The target was the protein DsrB from Chimaeribacter, possibly a single domain of it. The site lay mostly on beta strands and their adjoining loops, a surface of aromatic and aliphatic side chains interspersed with glutamates.

Target sequence: MQVNDLVTVKTDGGPRREGVILAVEQFNEGVMYLVQLEDYPTGIWFFNEVDSLDGTFVEPRTPPSSS

Starting antibody Fv: VH: QVQLQQSGPELVRPGASVKMSCKASGYTIDYYFIHWVKQRPGQALEWIGMIFYYNGMTTLNQKFRGKATLNVDKSSNTAYMQLSSLTSEDSAVYYCARGNLGFDYWGQGTTLTVSS VL: DIQMTQSPASLSASVGETVTITCRASENINNFLTWYQQKQGKSPQLLVYNANNLAEGVPSRFSGSGSGTQFSLKINSLQPEDFGGYFCQHSLGSPKTFGGGTKLEVK

Backbone model:
């Protein structure tokens, strides 16, 4: 995933939110993404921990579907 | 309102260590990096490193490995930087700053003087 | 490490003039270029992020431009409060690095 990619982000008990990647910071433990949200126009940071499904917060946006 | 309040000036001897603080208020600190920056007169600013409040993950500028250590205390909304083995080259103003697409809020700076 | 070369180091101008300050990156940094103002004895203040976006509360007489390796900060119709220090910074990965700064002085 890279800057300007459309993504969804994991929230604390709510539905996933749509956003846009604004920046990326690499770590040995995983990747930090700055993600623009409707209420955060300059973004907030989310972490995708390497080899951890529960620690993966940012995913590529699923294509629109009627199902 | 967002504020970063840094600890007061320090006067120390060569070879000592110092720990300075940066207390955050007015925002949800878990979502942001705190950066540390060194400023000496007549020189470009130097980025020391950054720490993510939520999990304590850090990146240091290679120039400051072994010199600087970054920590957070989430219970007090405070970031810390320790500088070790101090020399006169460490005399500077040190800033903490909140980082997104730029450092949008800065602390007032902590002046460190290393004097023999 | 990416080096930021800023010019000029100092600049004299009068109120009402238009000035331009430049930064060059040693590598392509896309639009990850930030401008700050710093008054003597004060903390830096964010002016422009992502090369051309004005920070909240920054007057429209400030503008940023450029991408890749060449960037400019333009100040139209200088006001008395605009004199002071200016510097650029890149944020494409780590380490972050700063330009050497420009001192804008009243003529």
């Amino acid at each position: 995933m890279q800057v300007n990619d459309l993504v969804t982000v994991k929230t604390d008990g709510g539905p996933r939110r749509e956003g846009v990647i604004l920046a990326v910071e690499q770590f040995n433990e995983g990747v930090m993404y700055l993600v623009q949200l409707e209420d955060y126009p300059t973004g907030i940071w989310f972490f995708n921990e390497v080899d951890s499904l529960d620690g993966t917060f940012v995913e590529p946006r699923t294509p629109p579907s009627s199902s | 309102q967002v504020q970063l309040q840094q600890s007061g000036p320090e006067l120390v001897r060569p070879g000592a260590s110092v720990k300075m603080s940066c207390k955050a208020s007015g925002y949800t600190i878990d979502y942001y990096f705190i950066h540390w920056v060194k400023q000496r007169p007549g020189q470009a600013l130097e980025w020391i490193g950054m720490i993510f409040y939520y999990n304590g993950m850090t990146t240091l500028n290679q120039k400051f490995r072994g010199k600087a250590t970054l920590n957070v205390d989430k219970s007090s909304n405070t970031a810390y930087m320790q500088l070790s083995s101090l020399t006169s080259e460490d005399s500077a103003v040190y800033y903490c700053a909140r980082g997104n697409l730029g450092f949008d809020y800065w602390g007032q700076g902590t002046t460190l003087t290393v004097s023999s | 490490d990416i080096q930021m070369t800023q010019s000029p180091a100092s600049l004299s101008a009068s109120v009402g003039e238009t000035v331009t300050i430049t930064c060059r990156a040693s590598e392509n940094i896309n639009n990850f270029l930030t401008w700050y103002q710093q008054k003597q004895g004060k903390s830096p203040q964010l002016l422009v992020y992502n090369a051309n976006n004005l920070a909240e509360g920054v007057p429209s007489r400030f503008s940023g431009s450029g991408s890749g390796t060449q960037f400019s900060l333009k100040i139209n119709s200088l006001q008395p409060e605009d004199f002071g220090g200016y510097f650029c910074q890149h944020s494409l990965g780590s380490p972050k690095t700063f330009g050497g700064g420009t001192k804008l002085e009243v003529k």

Binder residues are marked HC (heavy chain) or LC (light chain), and unmarked residues belong to the target. Numbering runs sequentially along each chain rather than by an antibody scheme. All structures were predicted, and each outcome came from comparing computed interfaces, not from measurement. Each trial mutated the template, the best design up to that point.

Trial 1 applied HC Met50Lys/Phe52Ile, and predicted binding went down sharply. In CDR-H2, HC Met50 had rested against target Glu25, and HC Phe52 against Met32 and Trp45. The variant could not be placed reliably. Losing the aromatic ring or crowding a charge into the interface might each have been responsible.

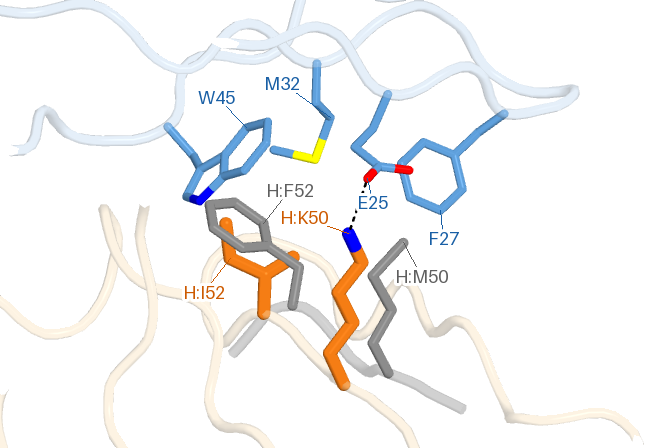
HC Met50Lys/Phe52Ile with target Glu25, Phe27, Met32 and Trp45, showing old side chains in gray, new ones in orange and target residues in blue. Only one of the repeated predictions is pictured each time, with dashes for its possible hydrogen bonds; the description keeps to bonds found in a majority of the models.

Trial 2 made HC Phe33Tyr with LC Ser94Thr/Lys96Val, and the template remained by far the better predicted binder. HC Phe33 had sat among Phe27, Met32 and Trp45, while LC Lys96 formed a salt bridge with Glu25, which LC Ser94 grazed. No dependable complex emerged. The added hydroxyl may have suited the nonpolar patch poorly, and valine offered no charge to Glu25.

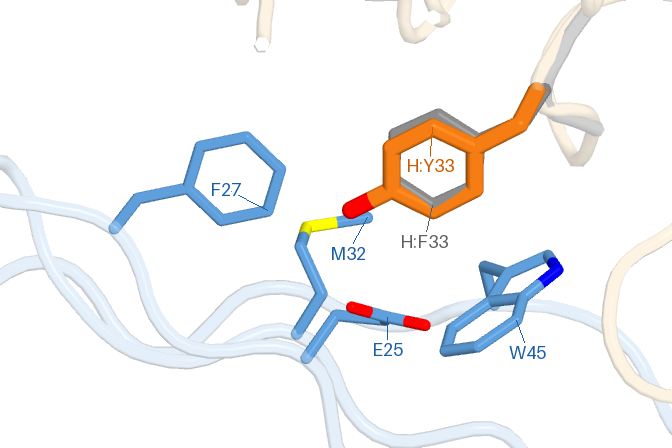
HC Phe33Tyr overlaid on the template's pose, with target Glu25, Phe27, Met32 and Trp45.

In trial 3, HC Phe52His with LC Lys96Glu, modelled recognition was poorer, and the binding geometry was uncertain. Histidine made the ring facing Met32 and Trp45 more polar, while glutamate replaced the partner of Glu25 with a like charge. Either could have hurt.

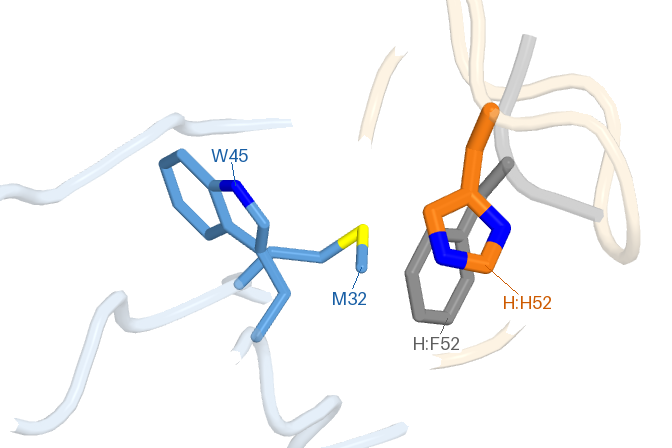
HC Phe52His with target Met32 and Trp45.

Trial 4, HC Leu101Phe, made the antibody a looser predicted partner. This CDR-H3 position met Leu22 and Leu34 both before and after, so the contacts did not explain the loss. A branched aliphatic side chain perhaps fitted these leucines better than a flat ring.

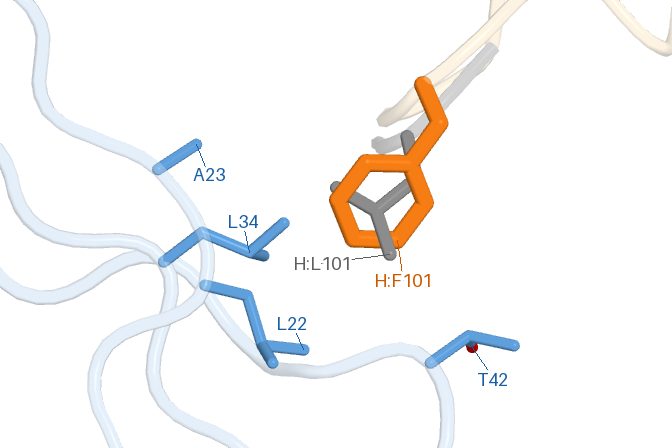
HC Leu101Phe with target Leu22, Ala23, Leu34 and Thr42.

For trial 5, HC Met57Leu/Thr59Leu/Asn100Thr, the computed change in binding was an increase. HC Leu57 kept the contacts with Phe27, Glu29 and Phe47 and added Met32. HC Leu59 settled against Phe27, which threonine had only brushed. HC Thr100 stayed on Leu34 but gave up the asparagine's hydrogen bonds to Trp45 and the backbone of Thr42 and Gly43. Fuller nonpolar packing plausibly outweighed those bonds, though no mutation was tested alone. The variant became the template.

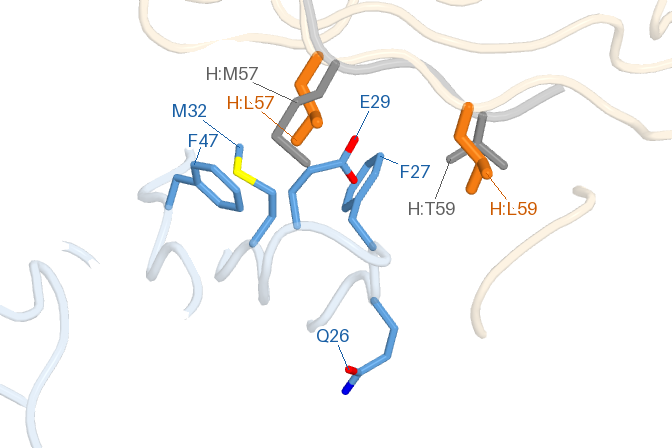
HC Met57Leu/Thr59Leu with target Gln26, Phe27, Glu29, Met32 and Phe47.

Trial 6 applied HC Phe33Leu, and predicted binding stayed about flat. Leucine held Met32 and Trp45 but no longer reached Phe27, and HC Leu57 lost Met32. The ring at this CDR-H1 position appeared dispensable, but the template was kept.

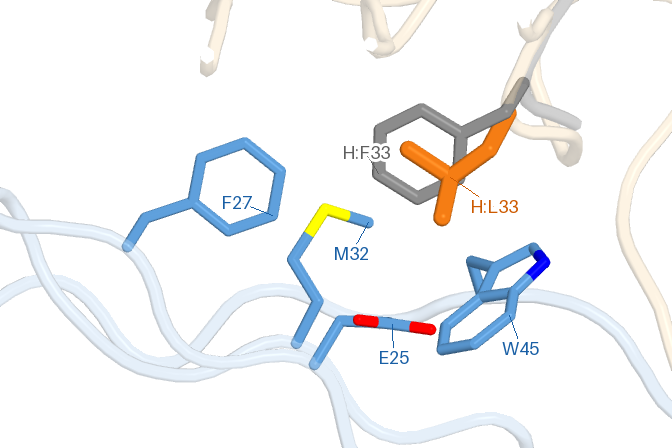
HC Phe33Leu with target Glu25, Phe27, Met32 and Trp45.

Trial 7 made HC Tyr32Leu/Leu59Ile with LC Ser94Tyr, and the template was predicted to be much the better binder. HC Tyr32 had lain against Ile44 and HC Leu59 against Phe27, and in this template LC Ser94 hydrogen-bonded to Glu25. Without a trustworthy placement the cause stayed open, although tyrosine may have been too bulky for the serine's position.

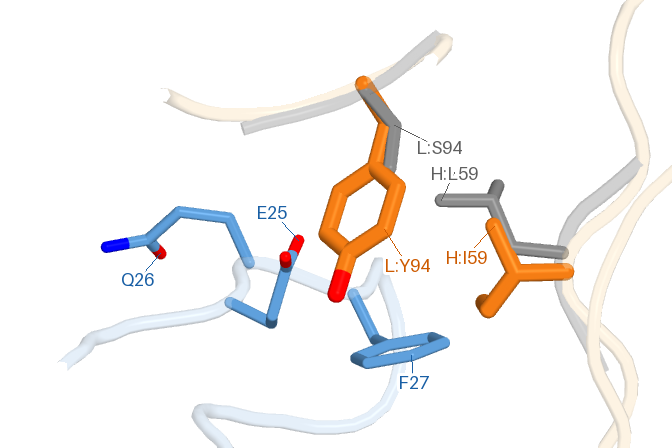
HC Leu59Ile and LC Ser94Tyr overlaid on the template's pose, with target Glu25, Gln26 and Phe27.

In trial 8, HC Tyr31Gly/Thr100Gly with LC Gly93Thr, modelled recognition was far poorer. HC Tyr31 had covered Tyr40 and Ile44 and made a backbone-to-backbone hydrogen bond with Trp45, whereas glycine only skimmed Ile44 and Trp45. HC Gly100 scarcely reached Leu34, and LC Thr93 lost a faint contact with Glu25. Elsewhere, HC Tyr32 released Ile44, HC Gly99 lost its hydrogen bond to Trp45, and LC Phe32 left Ala23. The new glycines probably both removed packing surface and loosened the loops.

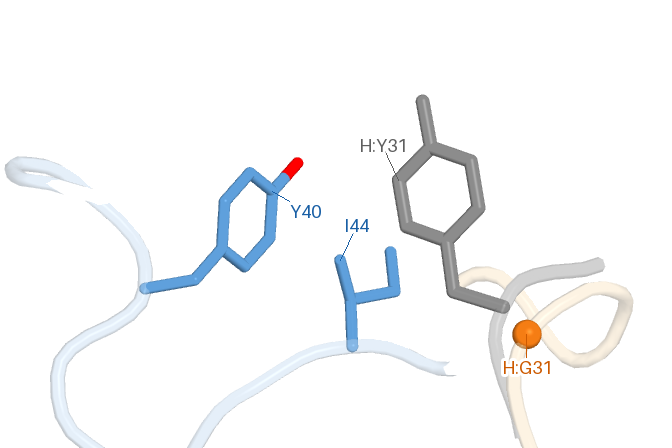
HC Tyr31Gly with target Tyr40 and Ile44.

Trial 9, HC Gly99Ala, gave a much looser predicted partner. The backbone hydrogen bond to Trp45 survived, but HC Thr100 came off Leu34 and LC Phe32 off Ala23. This suggested that even a methyl group disturbed the shape or seating of CDR-H3.

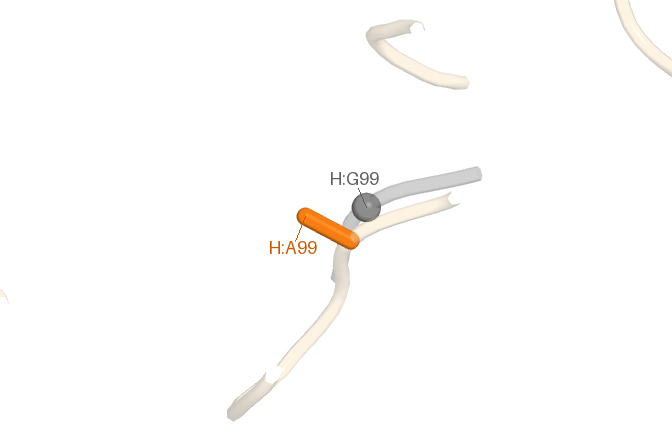
HC Gly99Ala, with no target residue near enough to draw.

For trial 10, HC Tyr31Leu/Tyr32Trp/Leu101Ser, the computed change in binding was a large decrease. The tyrosines had together covered Tyr40 and Ile44, and HC Leu101 had met Leu22 and Leu34. The variant found no convincing orientation, perhaps because one nonpolar contact area was reshaped while another was left facing a small polar serine.

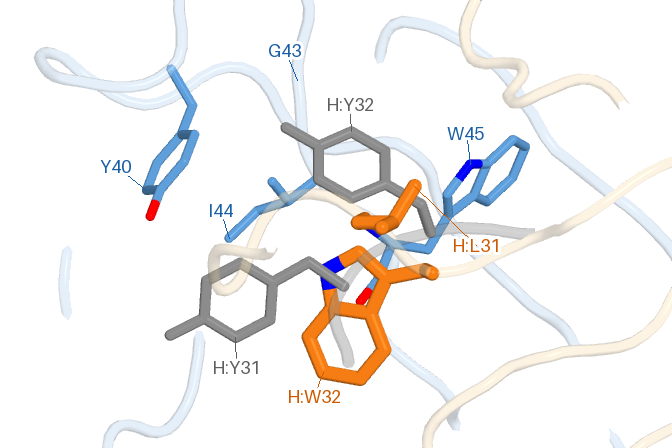
HC Tyr31Leu/Tyr32Trp overlaid on the template's pose, with target Tyr40, Gly43, Ile44 and Trp45.

Trial 11 applied HC Phe33Tyr/Thr58Ile, and predicted binding fell steeply, leaving no reliable complex. HC Thr58 had only grazed Phe27, whereas HC Phe33 sat among Phe27, Met32 and Trp45. As in trial 2, the cost of burying a hydroxyl was a reasonable suspect, but the tyrosine was not isolated.

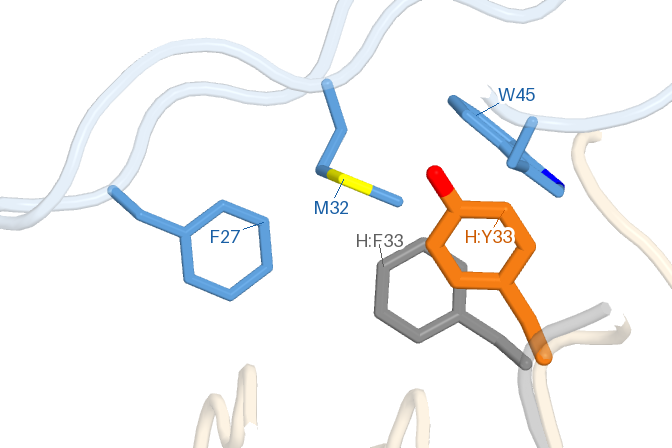
HC Phe33Tyr overlaid on the template's pose, with target Phe27, Met32 and Trp45.

Trial 12 made HC Phe33Leu/Asn55Arg, and the template was outperformed in predicted binding. HC Asn55 had hardly reached Phe47, but arginine formed a salt bridge with Glu49, and neighbouring HC Tyr54 came to rest on Phe47. HC Leu33 kept only Trp45, while HC Leu57 lost Met32 and LC Phe32 lost Ala23. Because HC Phe33Leu alone had been neutral, the gain most likely came from the arginine. Both mutations entered the template.

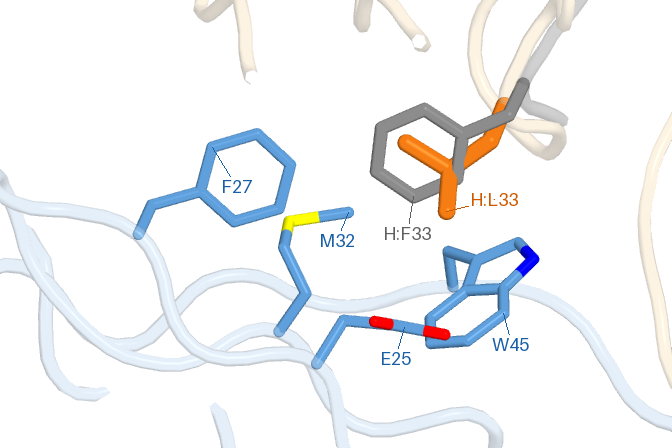
HC Phe33Leu with target Glu25, Phe27, Met32 and Trp45.

In trial 13, HC Leu33Ile/Tyr54Arg, modelled recognition was poorer. HC Ile33 touched Met32 as well as Trp45. HC Arg54 traded the tyrosine's contact with Phe47 for a salt bridge to Asp12 and packing against target Phe57. HC Arg55 picked up Phe47, and HC Tyr31 gained a hydrogen bond to Asp12 but left Tyr40. The new contacts may not have repaid the lost aromatic packing.

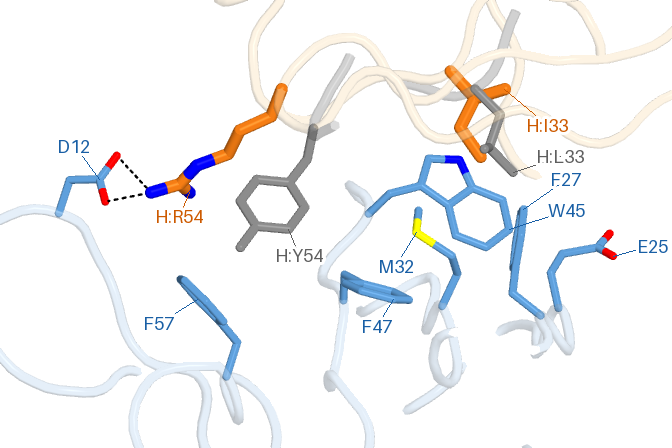
HC Leu33Ile/Tyr54Arg with target Asp12, Met32, Trp45, Phe47 and Phe57.

Trial 14, HC Ile29Phe, produced a tighter predicted partner. Neither side chain made a lasting contact with the target, so the interface offered no explanation. Phenylalanine might have supported CDR-H1 from within the antibody. The mutation was carried forward.

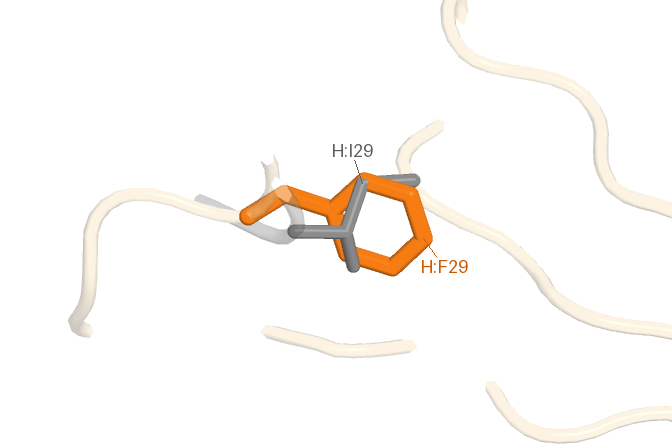
HC Ile29Phe, with no target residue near enough to draw.

For trial 15, HC Tyr31Arg with LC Gly93Ser/Lys96Arg, computed binding showed a large decrease. HC Arg31 kept Ile44 and hydrogen bonding to the Trp45 backbone but exchanged Tyr40 for Phe46. LC Arg96 preserved the salt bridge with Glu25, LC Ser93 lost its glancing contact there, and HC Met50 lost a contact with Phe27. These modest shifts did not fully explain the drop, though the missing tyrosine ring may have contributed.

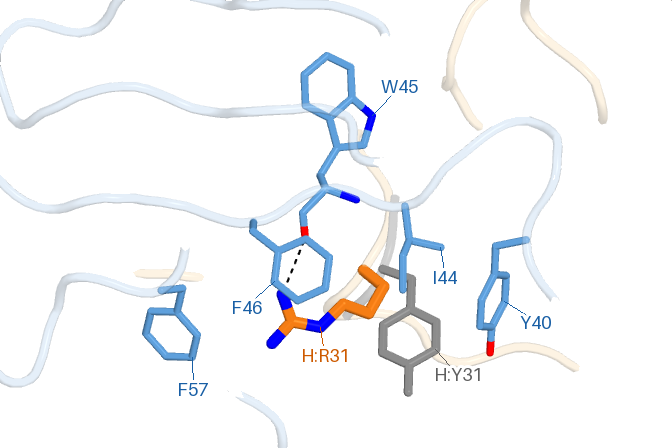
HC Tyr31Arg with target Tyr40, Ile44, Trp45, Phe46 and Phe57.

Introduced in trial 16, HC Tyr31Trp/Leu33Met compromised the predicted affinity. Tryptophan reproduced the tyrosine's contacts. HC Leu33 touched Met32 and Trp45 in this template, and methionine added Glu25 and Phe27. The contacts thus did not account for the loss, which could have reflected the larger ring or methionine's flexibility.

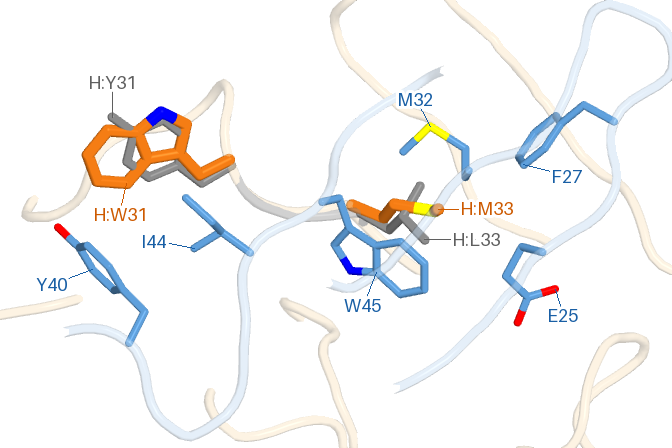
HC Tyr31Trp/Leu33Met with target Glu25, Phe27, Met32, Tyr40, Ile44 and Trp45.

Trial 17 applied HC Tyr53Phe/Leu59Thr, and predicted binding went far down. HC position 53 had no steady target contact either way, while HC Thr59 merely brushed Gln26 and Phe27. HC Phe52 shifted from Trp45 to Phe47, HC Tyr54 left Phe47, and LC Ser94 lost its hydrogen bond to Glu25. This fitted a role for leucine in covering Phe27, although an indirect effect of the lost hydroxyl remained possible.

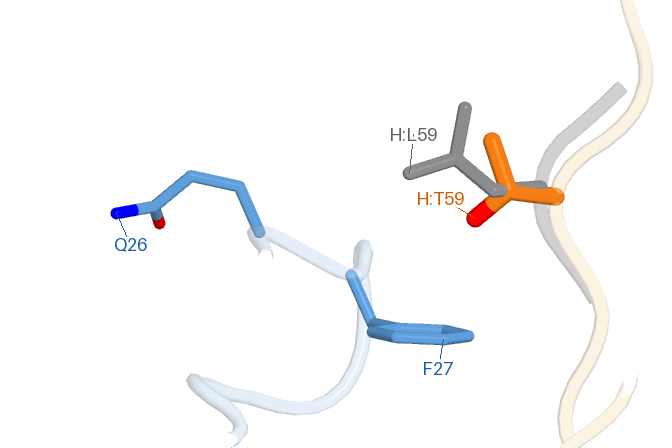
HC Leu59Thr with target Gln26 and Phe27.

Trial 18 made HC Leu57Ala, and the template was roughly matched in predicted binding. Alanine kept Phe27 and Phe47 but lost Glu29. New packing of HC Phe52 with Phe47, HC Tyr54 with target Phe57 and HC Arg55 with Glu49 may have compensated. The template was retained.

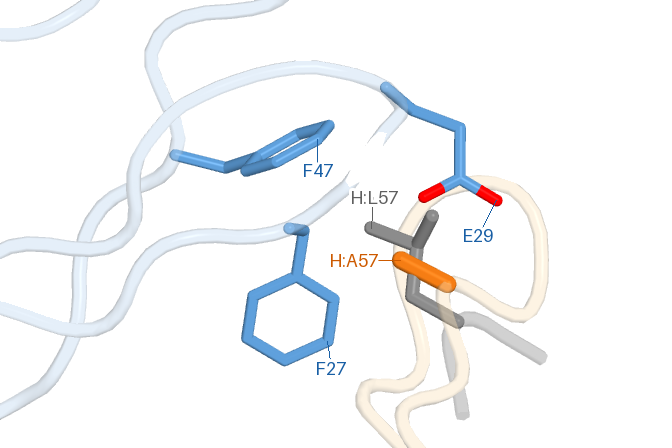
HC Leu57Ala with target Phe27, Glu29 and Phe47.

The best design was that of trial 14, carrying HC Ile29Phe/Phe33Leu/Asn55Arg/Met57Leu/Thr59Leu/Asn100Thr and an unchanged LC. It was predicted to bind far better than the start, with a confidently modelled interface.

Final sequence: VH: QVQLQQSGPELVRPGASVKMSCKASGYTFDYYLIHWVKQRPGQALEWIGMIFYYRGLTLLNQKFRGKATLNVDKSSNTAYMQLSSLTSEDSAVYYCARGTLGFDYWGQGTTLTVSS VL: DIQMTQSPASLSASVGETVTITCRASENINNFLTWYQQKQGKSPQLLVYNANNLAEGVPSRFSGSGSGTQFSLKINSLQPEDFGGYFCQHSLGSPKTFGGGTKLEVK

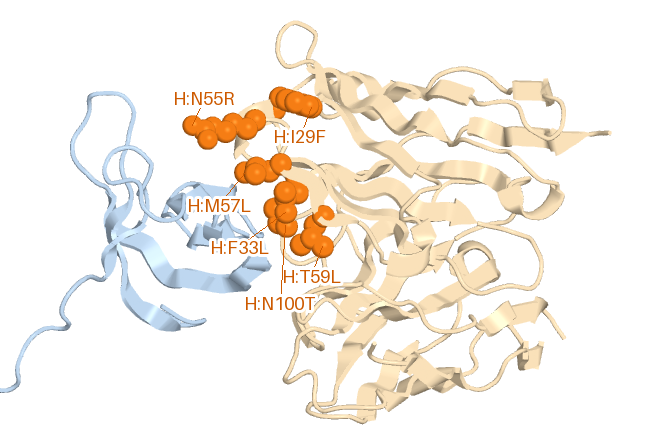
The final complex, with the target in pale blue, the binder in pale orange and side chains that differ from the start as orange spheres.

Overall, the predictions favored nonpolar cover for target Phe27, Met32, Trp45 and Phe47. This came from leucine or phenylalanine at HC 33, aromatic rings at HC 52 and 54, and leucine at HC 59, with either leucine or alanine serving at HC 57. They also favored HC Tyr31 and HC Tyr32 over the Tyr40 and Ile44 patch, HC Leu101 against Leu22 and Leu34, glycine at HC 99 and, away from the target, phenylalanine at HC 29. The glutamates were best met by positive partners, HC Arg55 for Glu49 and LC Lys96 for Glu25, the latter supported by LC Ser94.

The clearest things to avoid were alanine at HC 99 and phenylalanine at HC 101. Combined mutations also argued, less directly, against tyrosine at HC 33, replacing HC Tyr31 or HC Phe52, shrinking HC Leu59, and removing or reversing the charge at LC 96.